A nanobody against SYG from Enterospora canceri

The surface this nanobody covers is mostly helical, with a little strand and loop beside it, and it mixes charged, polar and nonpolar side chains. The target is SYG from Enterospora canceri, possibly a single domain of it. Nothing here is measured: structures and outcomes alike come from a prediction model.

Target sequence: MEFYEERAVLDVIPEMAYKHVAVTLMFKDDDSNQIVESIRMMLRESNLRFTIIKRNVSIGRKYRSADEIGIPFFITVDKTSTKDGCVTLRHRNSADQIRIKVAAIRQIVEELVSGEIGWNRMRQI

Starting nanobody: EVQLVESGGGLVQTGDSLRLSCAASGSDPGIIFEAWFRQAPGKQRELVARVFNSGSPYYADFAKVRFTISRDTAKQTVYLQMSSLRPEDTAVYYCAVIGAYDNYWGQGTQVTVSS

Co-folded model of the target and the binder:
């Protein structure tokens, strides 16, 4: 286990991570759950390994738990997602976050996992 | 893949009602919700209303009282019923489908409300 900016991080390269991406929601309402289920169905058809995290703990605790087991990317569905169709994508190593369309999740995460694009370059898009 | 065609726009007077229709063709297994957006000249596109496959609706504040979104699943058509129209409702109205694989947009239908 390695420490990044006073965080416990399992720093495996994304391609070799046990899970490539975690998905959670900020609020357990029906609309947010429908978005998570649509993401789950899409990810099941991909080559991405994923996990859904619905524990009743803070988002920061979810991020820390994912970092500790080496999950390189984290998707968060929030209340705004039910209006704009976008989610937050978080990068394990930098703790940086951007907002992306749900429809862009698969392509963006696959390119990040394969190393086809780096996080800093992807942020500029 | 989904194609969207809006209809029902036009020139109306303040206080009139108008029903917009969005006919969908094709399919996408990852559709999350269907929506109406609008864009007035010189302004950014804004959400009017959206409806999840479950039937759960959401309305922007300006639309809550005067507009109703509905869906006819058999016809693959989404409607926006607009009542008590005002000049500030003048805009191009766009139908959208938001999904896990792709997002789809219609070409838009003009609504013009004269005073």
């Amino acid at each position: 286990m390695e420490f990044y900016e006073e965080r416990a991080v399992l720093d495996v390269i994304p391609e070799m991570a046990y899970k490539h991406v975690a998905v959670t929601l900020m609020f357990k309402d029906d609309d947010s759950n429908q978005i998570v289920e649509s993401i789950r169905m899409m990810l099941r058809e991909s080559n991405l390994r994923f996990t859904i995290i619905k524990r009743n703990v803070s988002i920061g605790r979810k991020y820390r738990s994912a970092d500790e087991i080496g999950i390189p990317f984290f998707i968060t569905v929030d209340k705004t997602s039910t209006k704009d169709g976008c989610v937050t994508l978080r990068h394990r190593n930098s703790a940086d976050q951007i907002r992306i369309k749900v429809a862009a999740i698969r392509q963006i995460v696959e390119e990040l996992v394969s190393g086809e694009i780096g996080w800093n370059r992807m942020r500029q898009i | 893949e989904v194609q969207l065609v809006e209809s029902g726009g036009g020139l109306v007077q303040t206080g009139d009602s108008l029903r917009l229709s969005c006919a969908a063709s094709g399919s996408d297994p990852g559709i999350i919700f269907e929506a109406w957006f609008r864009q007035a000249p010189g302004k950014q596109r804004e959400l009017v209303a959206r409806v999840f496959n479950s039937g759960s609706p959401y309305y922007a504040d300006f639309a809550k009282v005067r507009f109703t979104i509905s869906r006819d699943t058999a016809k693959q058509t989404v409607y926006l019923q607009m009542s008590s129209l005002r000049p500030e409702d003048t805009a191009v109205y766009y139908c959208a489908v938001i999904g896990a694989y792709d997002n789809y947009w219609g070409q838009g239908t003009q609504v013009t409300v004269s005073s």

Residues are numbered sequentially along each chain, not by an antibody scheme. The site takes in the target's helical face from D31 to E45, its S81 to G85 stretch, and its K101 to A103. Each mutant is made from the running best and compared with it, and the changes are always in the binder.

Does E34T damage the interface? No, it is predicted to benefit binding. Neither glutamate nor threonine at this CDR1 position keeps a steady contact with the target, so contacts do not explain the gain. E34T is carried forward.

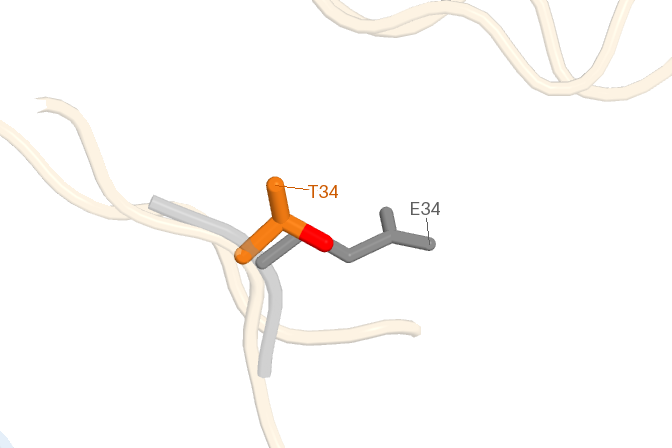
E34T, with no target residue close enough to draw; in the close-ups, old side chains are gray, new ones orange and target residues blue. Here and below, any dashes link polar atoms that lie close in one sampled model; only those that persist from model to model count as bonds in the text.

Is R50K better, worse or a tie? Far worse, in the prediction. The binder's R50, in CDR2, forms a salt bridge with the target's D31 and a hydrogen bond to the backbone of its T82. With lysine, the model finds no reliable placement for the nanobody. Lysine keeps the charge, but probably cannot link both partners as arginine's longer, forked side chain does.

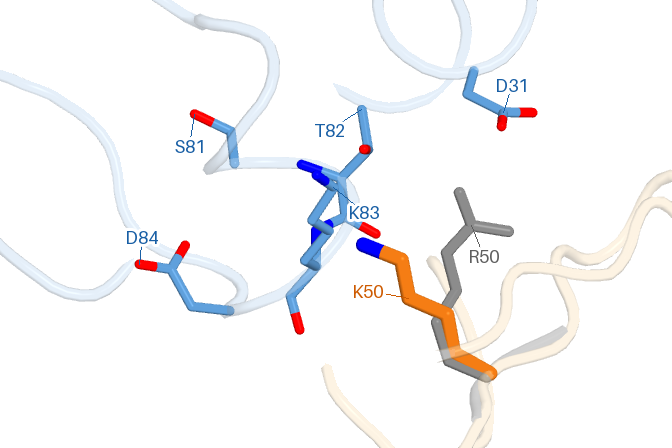
R50K on the earlier design's pose, near the target's D31, T82 and K83.

If G99K were made, would binding suffer? Yes, predicted binding would suffer greatly. The binder's G99, in CDR3, only grazes the target's V102 and A103, yet the mutant has no trustworthy pose. The loop may need glycine's flexibility or tiny size.

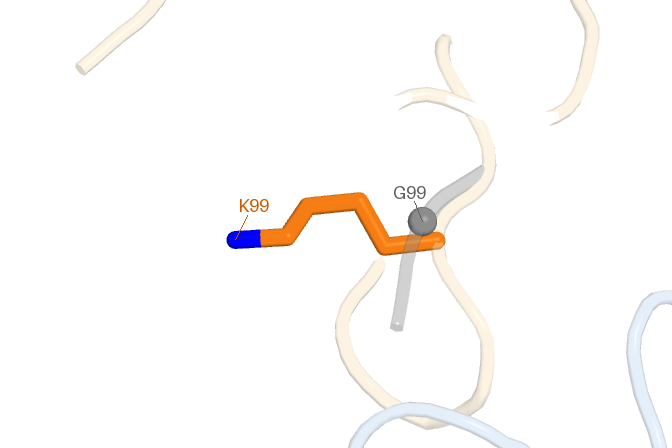
G99K on the earlier design's pose, with no target residue close enough to draw.

Does Y101A harm the interface? Yes, binding is expected to suffer. This CDR3 tyrosine lies against the target's M42 and hydrogen-bonds to its E45, whereas alanine merely brushes the target's A103. The binder's A100 also loses its contact with target S38. A ring tipped with a hydroxyl seems well suited to a methionine beside a glutamate.

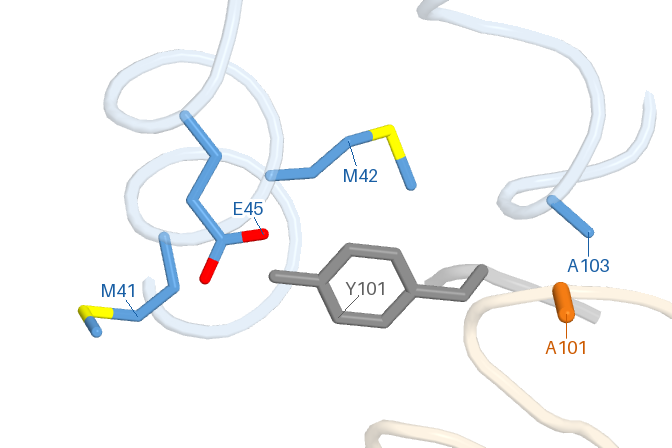
Y101A near the target's M41, M42, E45 and A103.

Which tag fits A100L: better, worse or tie? Worse, by a large predicted margin. Alanine at this CDR3 position rests on the target's S38, and leucine reaches its I39 and M42 as well. More contact need not mean a better fit, and the extra bulk may crowd the helix.

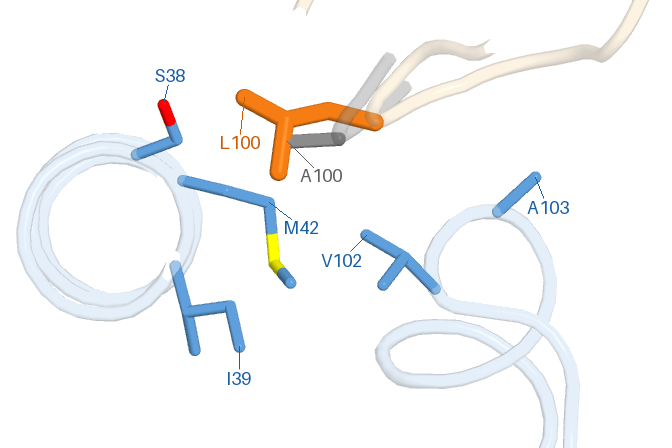
A100L near the target's S38, I39 and M42.

Would binding suffer with F33D? Yes, severely, according to the model. The binder's F33, in CDR1, covers the target's T82, K83 and G85, and with aspartate the docking becomes uncertain. Despite the nearby lysine, a small charged group is probably a poor substitute for a broad nonpolar ring.

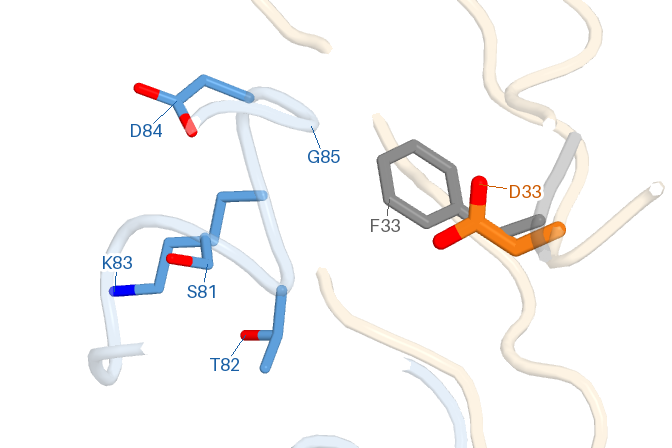
F33D on the earlier design's pose, beside the target's S81 to G85.

Is I98M damaging? Yes, predicted binding falls sharply. Isoleucine at this CDR3 position just skims the target's G85, and methionine makes no lasting contact. So faint a contact hardly explains the drop, though the branched side chain may help shape the loop.

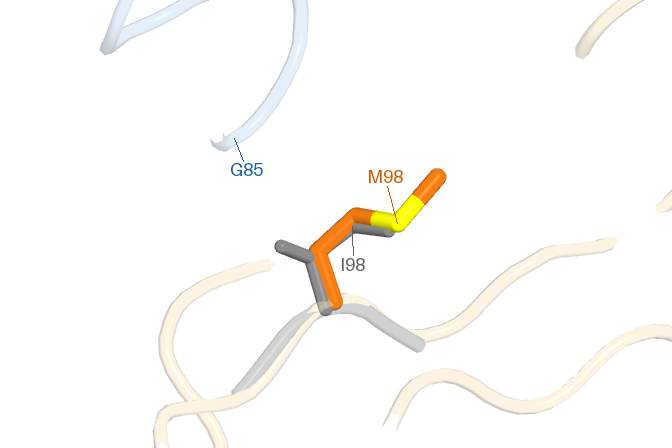
I98M near the target's G85.

Is I32L+F52Y better, worse or a tie? Much worse, as modelled. The binder's I32, in CDR1, sits against the target's I35 and S38, while its F52, in CDR2, nestles among the target's D31, Q34, I35 and T82. The mutant has no dependable pose. Both changes are chemically mild, which suggests a close fit, but neither can be singled out.

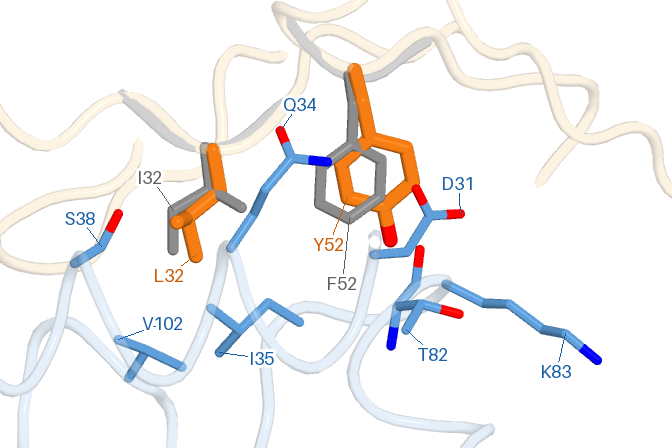
I32L+F52Y on the earlier design's pose, near the target's D31, Q34, I35, S38 and T82.

If F52I were made, would binding suffer? Yes, the computed loss is large. Phenylalanine spans the target's helix and its T82, and with isoleucine the model cannot place the nanobody with confidence. Being nonpolar is apparently not enough here, and the ring's flat shape probably matters.

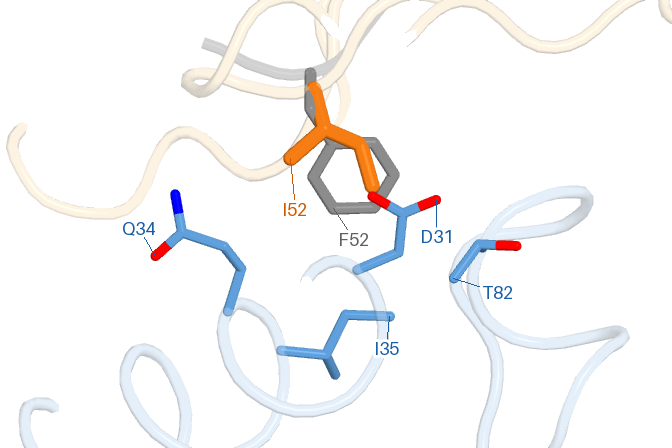
F52I near the target's D31, Q34, I35 and T82.

Does A100M hurt the interface? Yes, predicted binding suffers. Methionine keeps alanine's contact with the target's S38 and adds its M41 and M42. Elsewhere, binder Y58 gains a hydrogen bond to target K83, but binder Y101 comes off target M42. Bulk again seems unwelcome, though flexible methionine may be easier to accommodate than leucine.

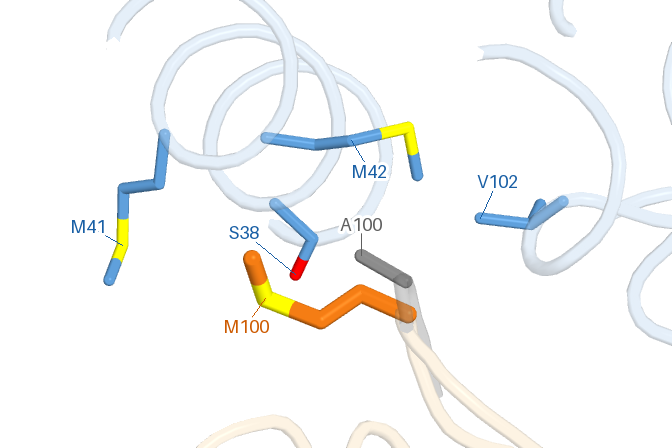
A100M near the target's S38, M41 and M42.

Which tag fits D102M: better, worse or tie? Better, in the prediction. Old and new side chains at this CDR3 position both only graze the target's A103, so no new contact accounts for it. Shedding a negative charge at the rim of the interface may help. D102M joins E34T in the running best.

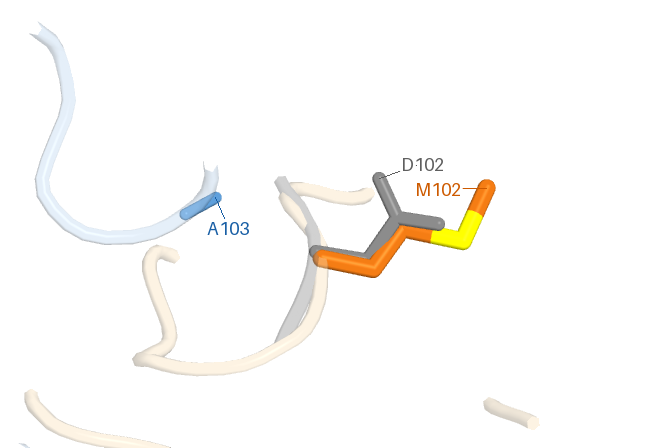
D102M near the target's A103.

Would binding suffer with N53P? Yes, it is expected to weaken. Neither asparagine nor proline at this CDR2 position holds a steady contact with the target. However, the neighboring binder S54 loses its hydrogen bond to target Q34, while binder A100 picks up target M42. Proline restricts the backbone and may bend the loop unfavorably.

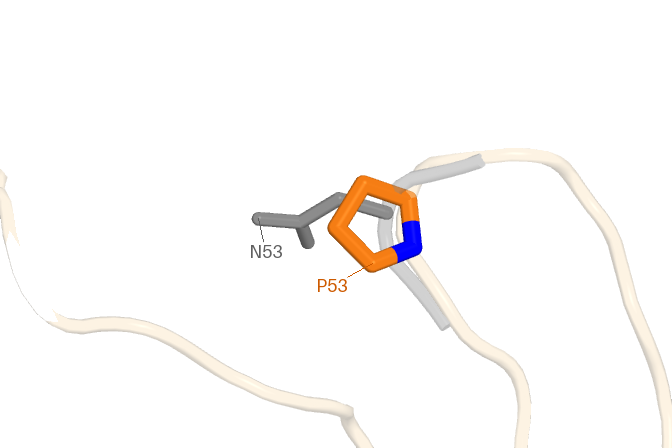
N53P, with no target residue close enough to draw.

Does R50T damage the interface? Yes, heavily, in the prediction. Arginine's links to the target's D31 and T82 backbone give way to an uncertain pose. Threonine is short and uncharged, and since lysine also fares badly, the position seems to need arginine's reach and shape along with its charge.

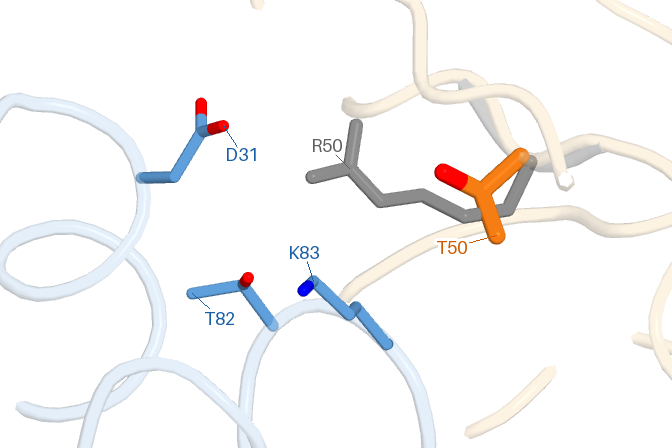
R50T on the earlier design's pose, near the target's D31, T82 and K83.

Is G30N+N53P better, worse or a tie? Worse, as computed. The binder's G30, in CDR1, only brushes the target's S38 and M41, whereas asparagine presses against S38 and hydrogen-bonds to both its side chain and its backbone. The binder's P53 now grazes target Q34. N53P is also worse alone, so the new bonds evidently fail to make up for it, and G30N by itself remains untested.

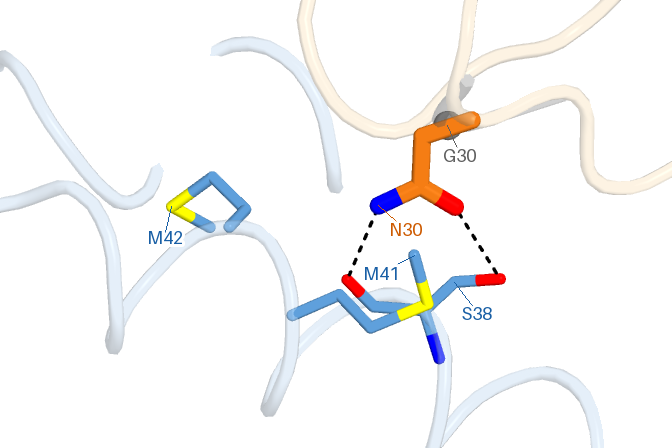
The G30N change near the target's S38, M41 and M42.

If S54H+Y58I were made, would binding suffer? Yes, predicted binding would drop steeply. In CDR2, the binder's S54 hydrogen-bonds to the target's Q34, and its Y58 lies against the target's K83. The mutant has no convincing pose. Histidine may be too big for the serine's place, or the lysine may need an aromatic partner, but the pair cannot separate these explanations.

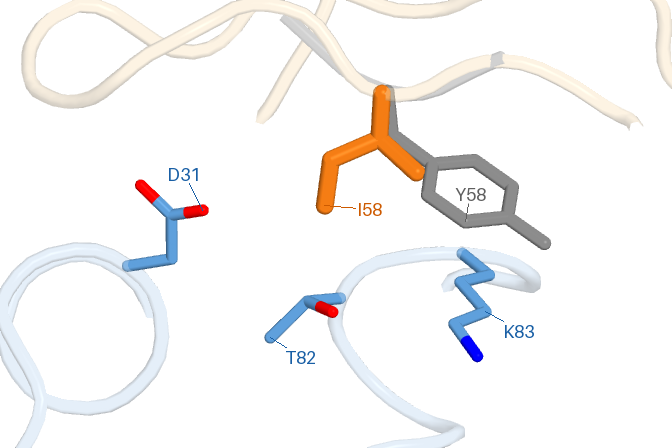
The Y58I change on the earlier design's pose, near the target's D31, T82 and K83.

Does M102H harm the interface? No, predicted binding holds about steady. Histidine skims the target's A103 just as methionine does, which suggests that this edge position tolerates quite different shapes. The running best keeps methionine.

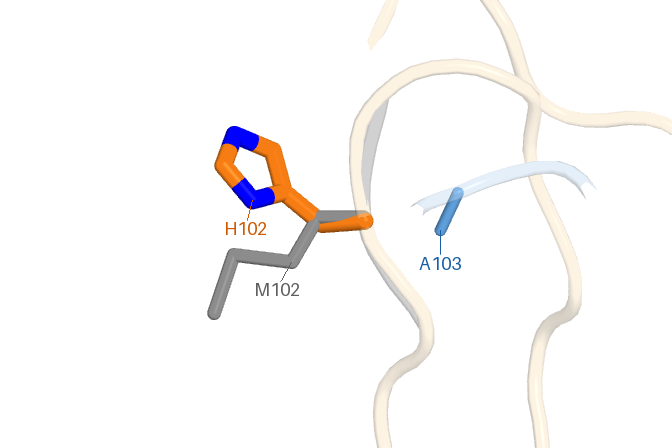
M102H near the target's A103.

Which tag fits D28I+M102A: better, worse or tie? Better, according to the model. Binder position 28, in CDR1, has no steady target contact before or after, and alanine at binder position 102 still just grazes target A103. The binder's I32 even loses its contact with target I35. Contacts do not explain the gain, and neither change can take the credit alone. Both are carried forward.

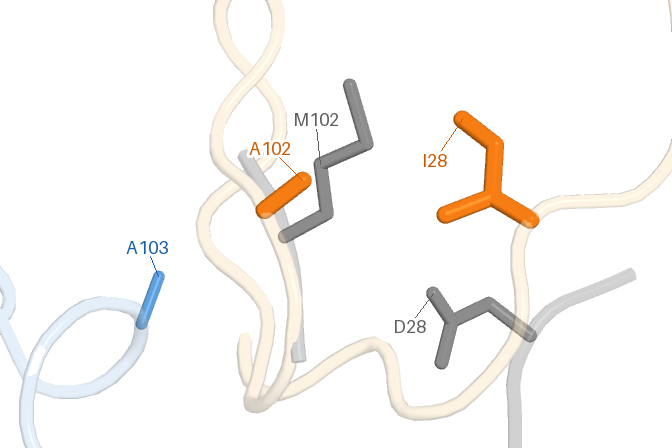
D28I+M102A, with the target's A103 drawn.

The overall best is D28I+E34T+D102A relative to the start. It is predicted to bind far better than the starting nanobody, and its modelled interface is confident.

Final nanobody: EVQLVESGGGLVQTGDSLRLSCAASGSIPGIIFTAWFRQAPGKQRELVARVFNSGSPYYADFAKVRFTISRDTAKQTVYLQMSSLRPEDTAVYYCAVIGAYANYWGQGTQVTVSS

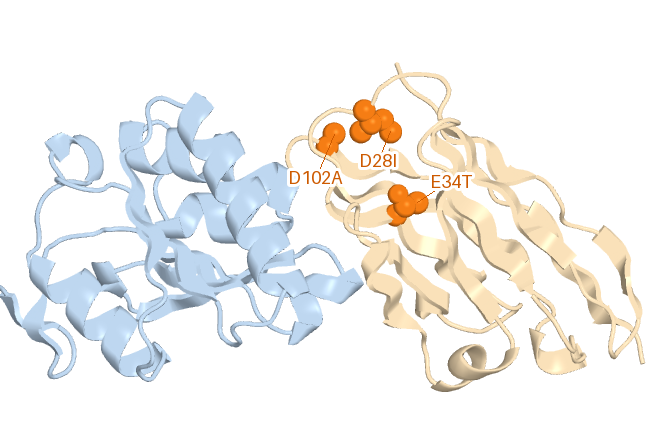
The whole final complex, with the target pale blue, the binder pale orange and the side chains that differ from the start as orange spheres.

The predictions favor keeping the core of this interface intact. On the binder, that means arginine at 50 to link the target's D31 and T82 backbone, phenylalanine at 52 between the target's helix and T82, phenylalanine at 33 over the target's T82, K83 and G85, and tyrosine at 101 for the target's M42 and E45. The binder's I32, S54 and Y58 also make contacts worth preserving, though they are changed only in pairs. Its L47 against target K83 and its S56 bonded to target D31 are untested.

In CDR3, the predictions favor isoleucine at 98, glycine at 99 and a small alanine at 100. They argue against added bulk at 99 or 100, against proline at 53, and against trusting a similar side chain or an extra contact to be harmless. The gains come from binder positions 28, 34 and 102, which touch the target lightly or not at all. Each ends up with a neutral residue in place of an acidic one, so less negative charge around an unchanged core may be what this target prefers.